# Redesigning a minibinder for a WD40 repeat

The target is a WD40 repeat from Mesangiospermae: MLYHTARINCLAWSPDNTMIATGSLDTCVIIYEISKPPSSRITIKGAHLGGVYGLAFTDNCNVVSSGEDACVRLWRLSPQ

The starting minibinder: DDNNAIDRLLSVEENPDGSMVAIAERTRDGRTDILTMTRSADGKRIRTVAYAADEPEPRIYESELRGPATLKQLALAIMLLLPVILN

Backbone model:
């Protein structure tokens, strides 16, 4: 699946404005590049039990998420 | 599923105050949904609003921008987000 399977709760733009991260009740974070097909996306499954409610990029290579499970997690991206 | 969806960019414009607005639509099965993106005049915030025909209230997403997004970036982003948000 290229897309979330449940309601999106949050989204964030990367500092260079080339990427958008989305967080959902489906527990996933997905990162899209706005100039590339959705198939190039990065999917972080099970980022937060109960769903993802907060997102921010700390830089173009790292995303911080928060969710229903009361956790805050840092995800290092590997743009290939 | 967006097999029968038609996505269209309606406008991307910069206002005199420096704010920017993009508007796009997704039409599927005779229903038209609208997505808007508004970049603040100072370039530091962007608000994305989804108007789904079958939902009574719009869905609103607020984001910070560290660099001011261009009209081209707004056009690319809103077209990407149509199937992401309004599938």

Every structure and outcome here is a model's prediction, and none has been tested experimentally.

## Round 1

As far as predicted binding goes, changing the binder's A to W at position 77, L to V at 81 and V to F at 84 is strongly detrimental. In the starting helix, A77 touches target W13, L81 meets target L11 and I20, and V84 meets target Y3 and Y32. The variant has no reliable placement, perhaps because the new rings crowd a close-fitting surface.

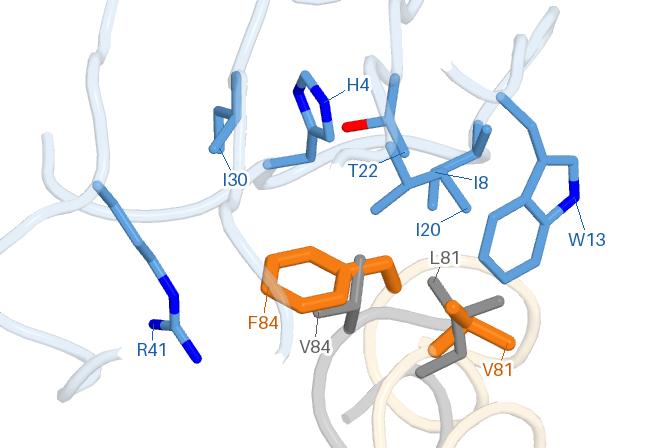
V84F and L81V near target I8, I20 and T22, with old side chains gray, new ones orange and target residues blue. The close-ups each come from a single predicted structure, whose polar contacts are dashed; the text counts only contacts that most of the models share.

## Round 2

According to the prediction, I to W at position 46, E to Y at 64 and L to F at 65 make the binder far worse at holding the target. I46 and L65 originally rest against target W13, which E64 only grazes. No convincing complex emerges; the added aromatic bulk may not fit.

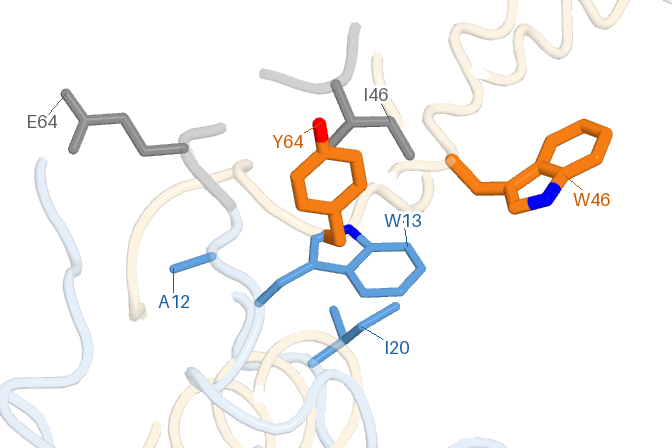
I46W and E64Y near target A12 and W13, overlaid on the earlier pose.

## Round 3

Applied to this binder, M to Q at position 37, P to I at 68 and L to M at 81 are predicted to be very detrimental, leaving no dependable binding mode. Glutamine brings polarity where M37 covered target W13, while methionine changes the shape offered to target L11 and I20. Losing proline might also loosen the loop near target N17.

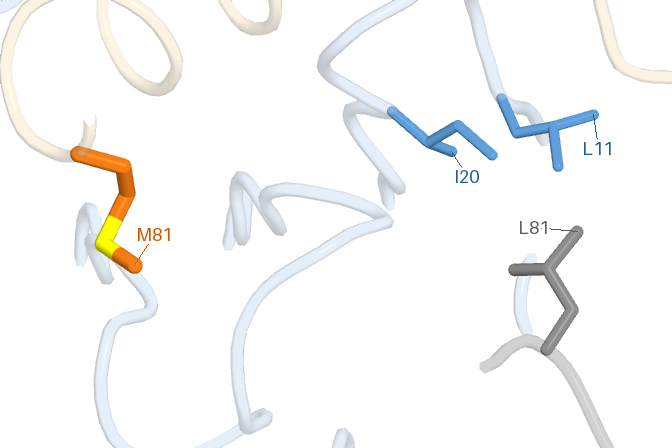
L81M beside target L11 and I20, overlaid on the earlier pose.

## Round 4

Our calculations indicate that E to D at position 62, A to I at 69 and L to Y at 80 favor complex formation. I69 reaches target W13, which alanine hardly touched, plausibly burying more of its ring. Y80 keeps leucine's contacts with target Y32 and I34, adds P38 and hydrogen-bonds to the K36 backbone, though binder Q73 and L76 lose touch with I34. Position 62 stays peripheral. This variant becomes the current lead.

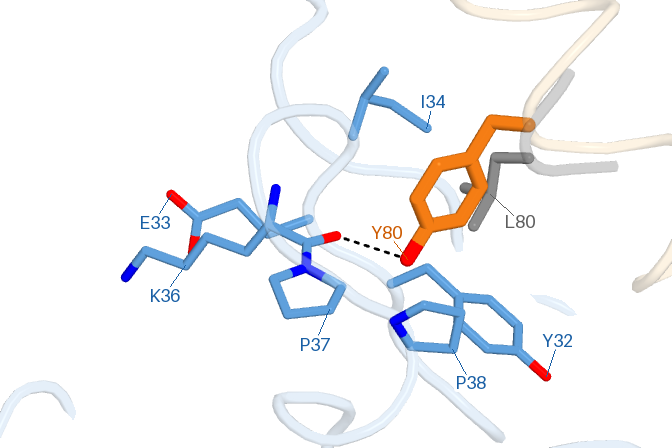
L80Y among target Y32, I34, K36 and P38.

## Round 5

For predicted binding, R to Q at position 26, Y to I at 61 and P to K at 68 are detrimental. Unlike tyrosine, I61 neither touches target N9 nor hydrogen-bonds to the I8 backbone, and binder S63 loses its bond to target L11. That looser strand is a likely cause, since position 26 has no steady contact and 68 keeps its backbone bond to target N17.

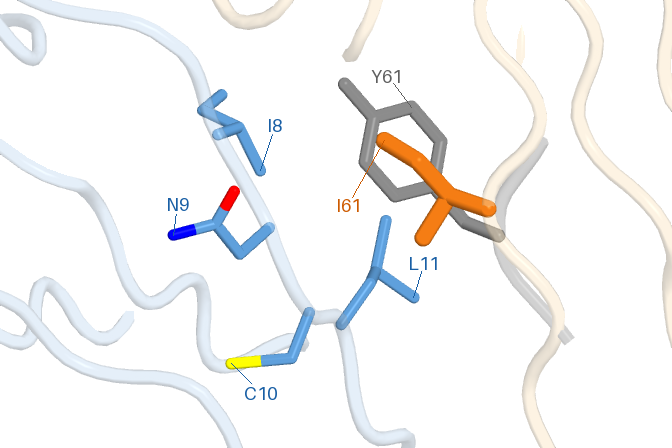
Y61I along target I8, N9, C10 and L11.

## Round 6

The model says I to Y at position 69, Y to V at 80 and L to R at 81 make the binder much worse at holding the target. Its position becomes uncertain. Arginine would put a charge against the target's nonpolar L11 and I20, valine cannot make Y80's side-chain hydrogen bond, and tyrosine adds bulk beside target W13.

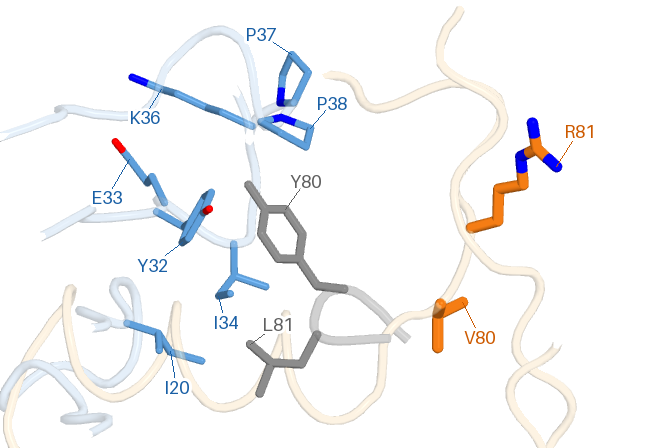
Y80V and L81R near target I20, Y32 and I34, overlaid on the earlier pose.

## Round 7

Applied to the current lead, G to K at position 67, Y to L at 80 and P to A at 83 are predicted to benefit binding. Returning to leucine gives up target K36 and P38, but binder Q73 and L76 regain target I34, and L76 regains S35. Position 67 keeps its backbone bond to target N17, and 83 still touches target Y3. Replacing proline may steady the helix, and replacing glycine the loop, though neither is tested alone. This becomes the current lead, carrying D62 and I69 forward.

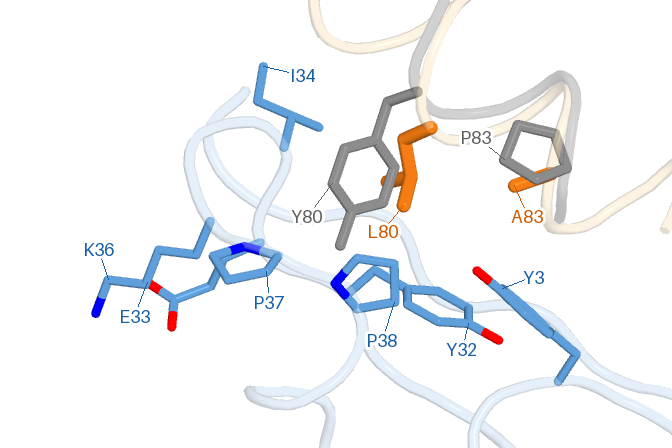
Y80L and P83A with target Y3, Y32 and I34.

## Round 8

Calculations indicate that I to Y at position 46, I to Y at 69 and L to V at 80 strongly disfavor the complex. Y69 still touches target W13 and adds N17, while V80 retains target Y32 and I34. However, Y46 loses W13, and binder S63 loses its bond to target L11, suggesting a disturbed fit along the strands.

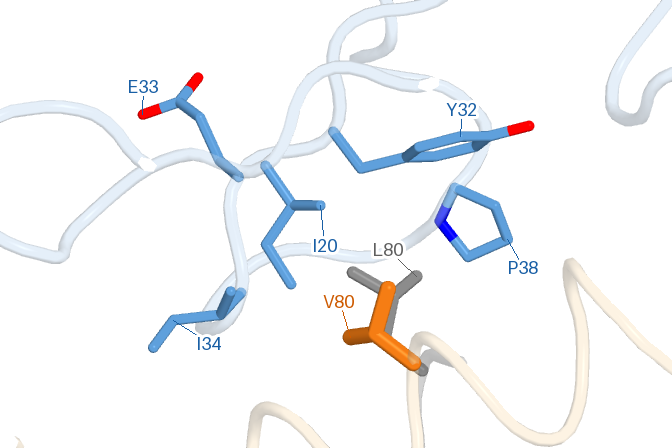
L80V beside target Y32 and I34.

## Round 9

As far as modelled binding goes, R to P at position 59, Y to F at 61 and I to T at 85 are very harmful. No trustworthy complex forms. Proline removes a like-charge pairing with target R7 but suits strands poorly, and phenylalanine lacks the hydroxyl that probably bonds to target I8. I85 only brushed target I8 and L11.

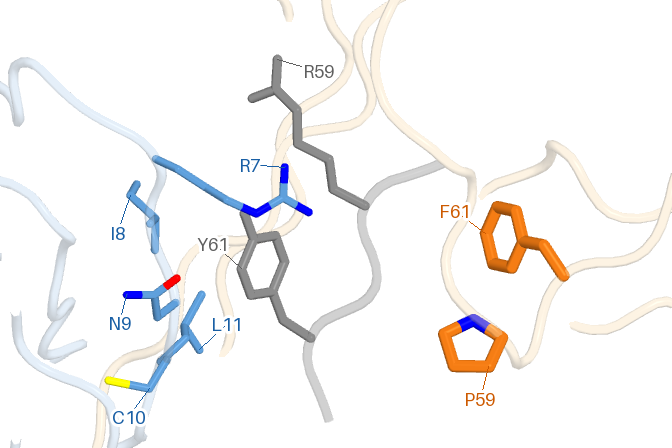
Y61F and R59P near target R7, I8 and N9, overlaid on the earlier pose.

## Round 10

According to the prediction, L to V at position 65, R to E at 66 and I to V at 69 leave the binder about as good at holding the target. Both valines still meet target W13, so smaller branched side chains seem adequate. E66 keeps target P15 but loses arginine's hydrogen bond to the F57 backbone. Binder P68 loses its bond to target N17, which V69 now touches. The current lead stays.

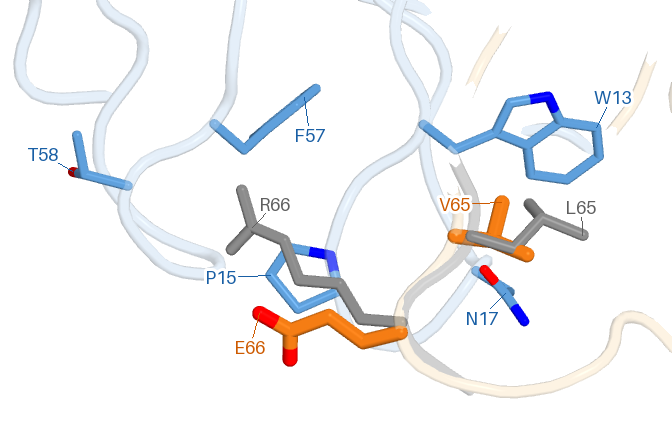
R66E and L65V near target W13, P15 and F57.

## Round 11

In this binder, R to F at position 66, Q to L at 73 and L to F at 76 are predicted to be severely detrimental, with no credible docking. R66 lay against target P15, Q73 against I34, and L76 against I34 and S35. Rigid rings may fit these sites poorly.

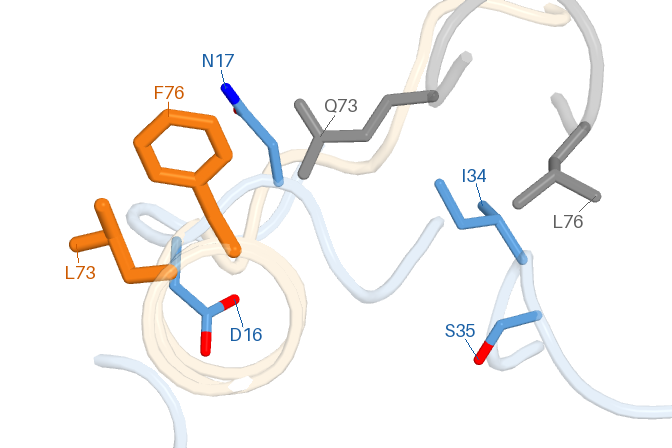
L76F and Q73L near target N17, I34 and S35, overlaid on the earlier pose.

## Round 12

Our calculations show that R to Y at position 59, R to N at 66 and K to A at 67 disfavor the complex. Y59 trades repulsion for packing against target R7, and A67 keeps the backbone bond to target N17. The short N66 loses the bond to target F57 and scarcely reaches P15. Since round 10 tolerates losing that bond, P15 may matter more.

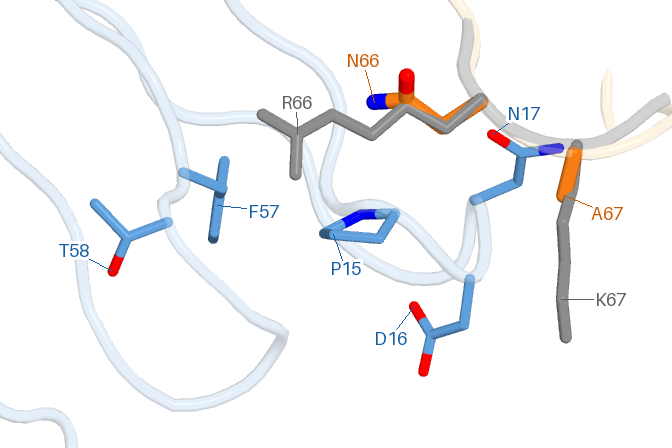
K67A and R66N near target P15, N17 and F57.

## Round 13

For computed binding, P to E at position 68, L to F at 76 and V to I at 84 are highly detrimental. The model cannot settle on a complex. Larger side chains may crowd target I34 at 76, or target Y3 and Y32 at 84, and glutamate may relax the loop that bonds to target N17.

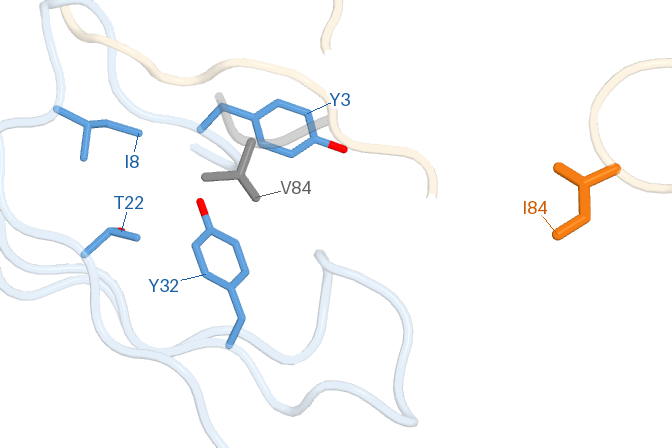
V84I near target Y3 and Y32, overlaid on the earlier pose.

## Round 14

The prediction is that R to P at position 59, D to N at 62 and R to K at 66 make the binder far worse at holding the target. Its placement is unreliable. D62 hardly touched target L11, and lysine could plausibly still reach target P15, so suspicion falls on the strand proline, shared with round 9.

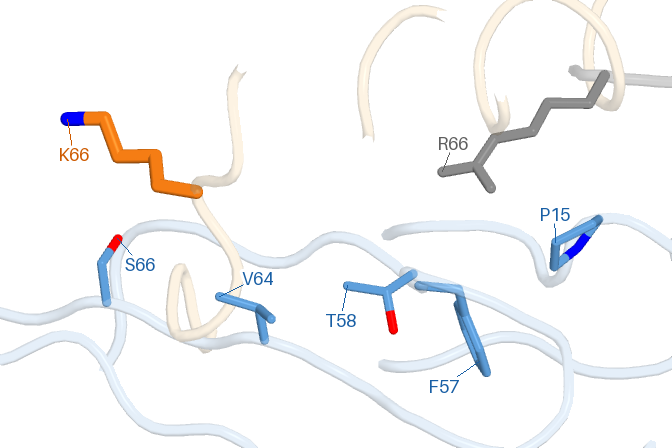
R66K near target P15, F57 and T58, overlaid on the earlier pose.

## Round 15

Applied to the current lead, I to P at position 46, L to A at 65 and R to Q at 66 are predicted to damage binding badly. No clear binding mode remains. Proline could distort a strand supporting target W13, alanine offers that ring little cover, and glutamine has less reach toward target P15 and F57.

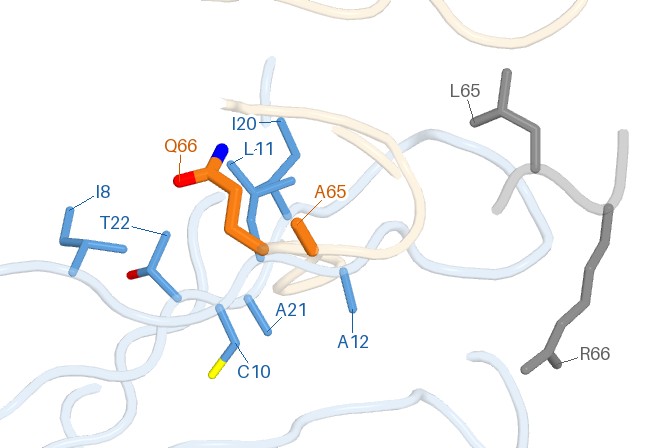
R66Q and L65A with target L11, A12 and I20, overlaid on the earlier pose.

## Round 16

Calculations suggest that R to K at position 66, K to R at 67 and L to I at 81 disfavor the complex. K66 keeps target P15 but loses the F57 bond. R67 adds a hydrogen bond to the P15 backbone and touches target D16, while I81 retains target L11 and I20. These contacts do not readily explain the decline.

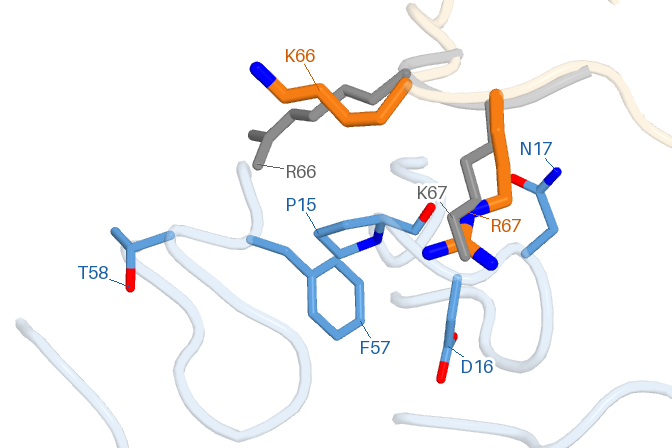
K67R and R66K near target P15, D16 and F57.

## Round 17

As far as predicted binding goes, L to W at position 65, R to Q at 66 and K to I at 67 are strongly detrimental. W65 loses steady contact with target W13. Q66 shifts from target P15 and F57 to W13, and I67 picks up P15 and D16. The loop appears to rearrange, perhaps to accommodate the tryptophan.

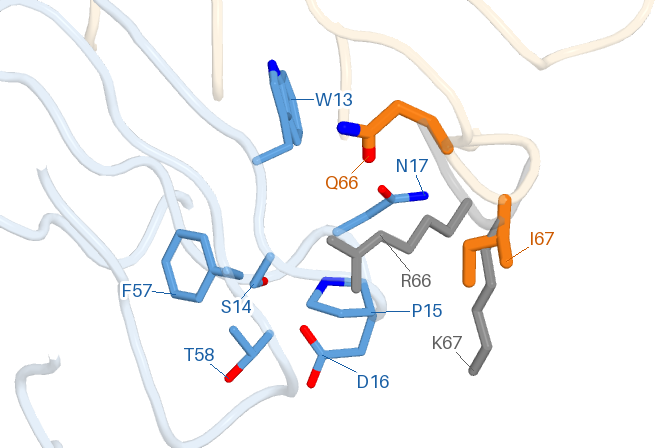
K67I and R66Q near target W13, P15 and D16.

## What this target wants

The best design, from round 7, is predicted to bind far better than the start: DDNNAIDRLLSVEENPDGSMVAIAERTRDGRTDILTMTRSADGKRIRTVAYAADEPEPRIYDSELRKPITLKQLALAIMLLLAVILN

It carries E to D at position 62, G to K at 67, A to I at 69 and P to A at 83.

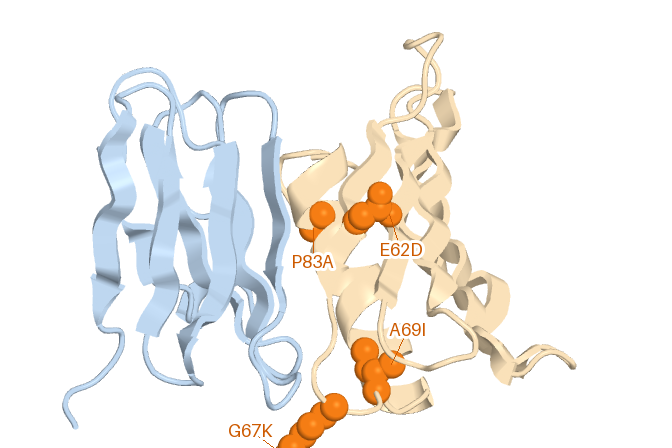
The final complex, with the target pale blue, the binder pale orange and changed side chains as orange spheres.

The predictions favor surrounding target W13 with nonpolar, nonaromatic side chains: binder M37, I46, L65, I69 and A77, with valine apparently tolerated at 65 and 69. Along the helix, they favor L76 and L80 against target I34, L81 against target L11 and I20, and compact A83 and V84 against target Y3.

They also favor keeping binder Y61 and S63 hydrogen-bonded to the target backbone at I8 and L11, the loop backbone at 67 bonded to target N17, and a long side chain at 66 reaching target P15.

Replacements always come in groups, so individual blame remains an inference. Still, the predictions argue against aromatics around target W13, phenylalanine at binder position 76, prolines in the binder's strands and replacing its L81.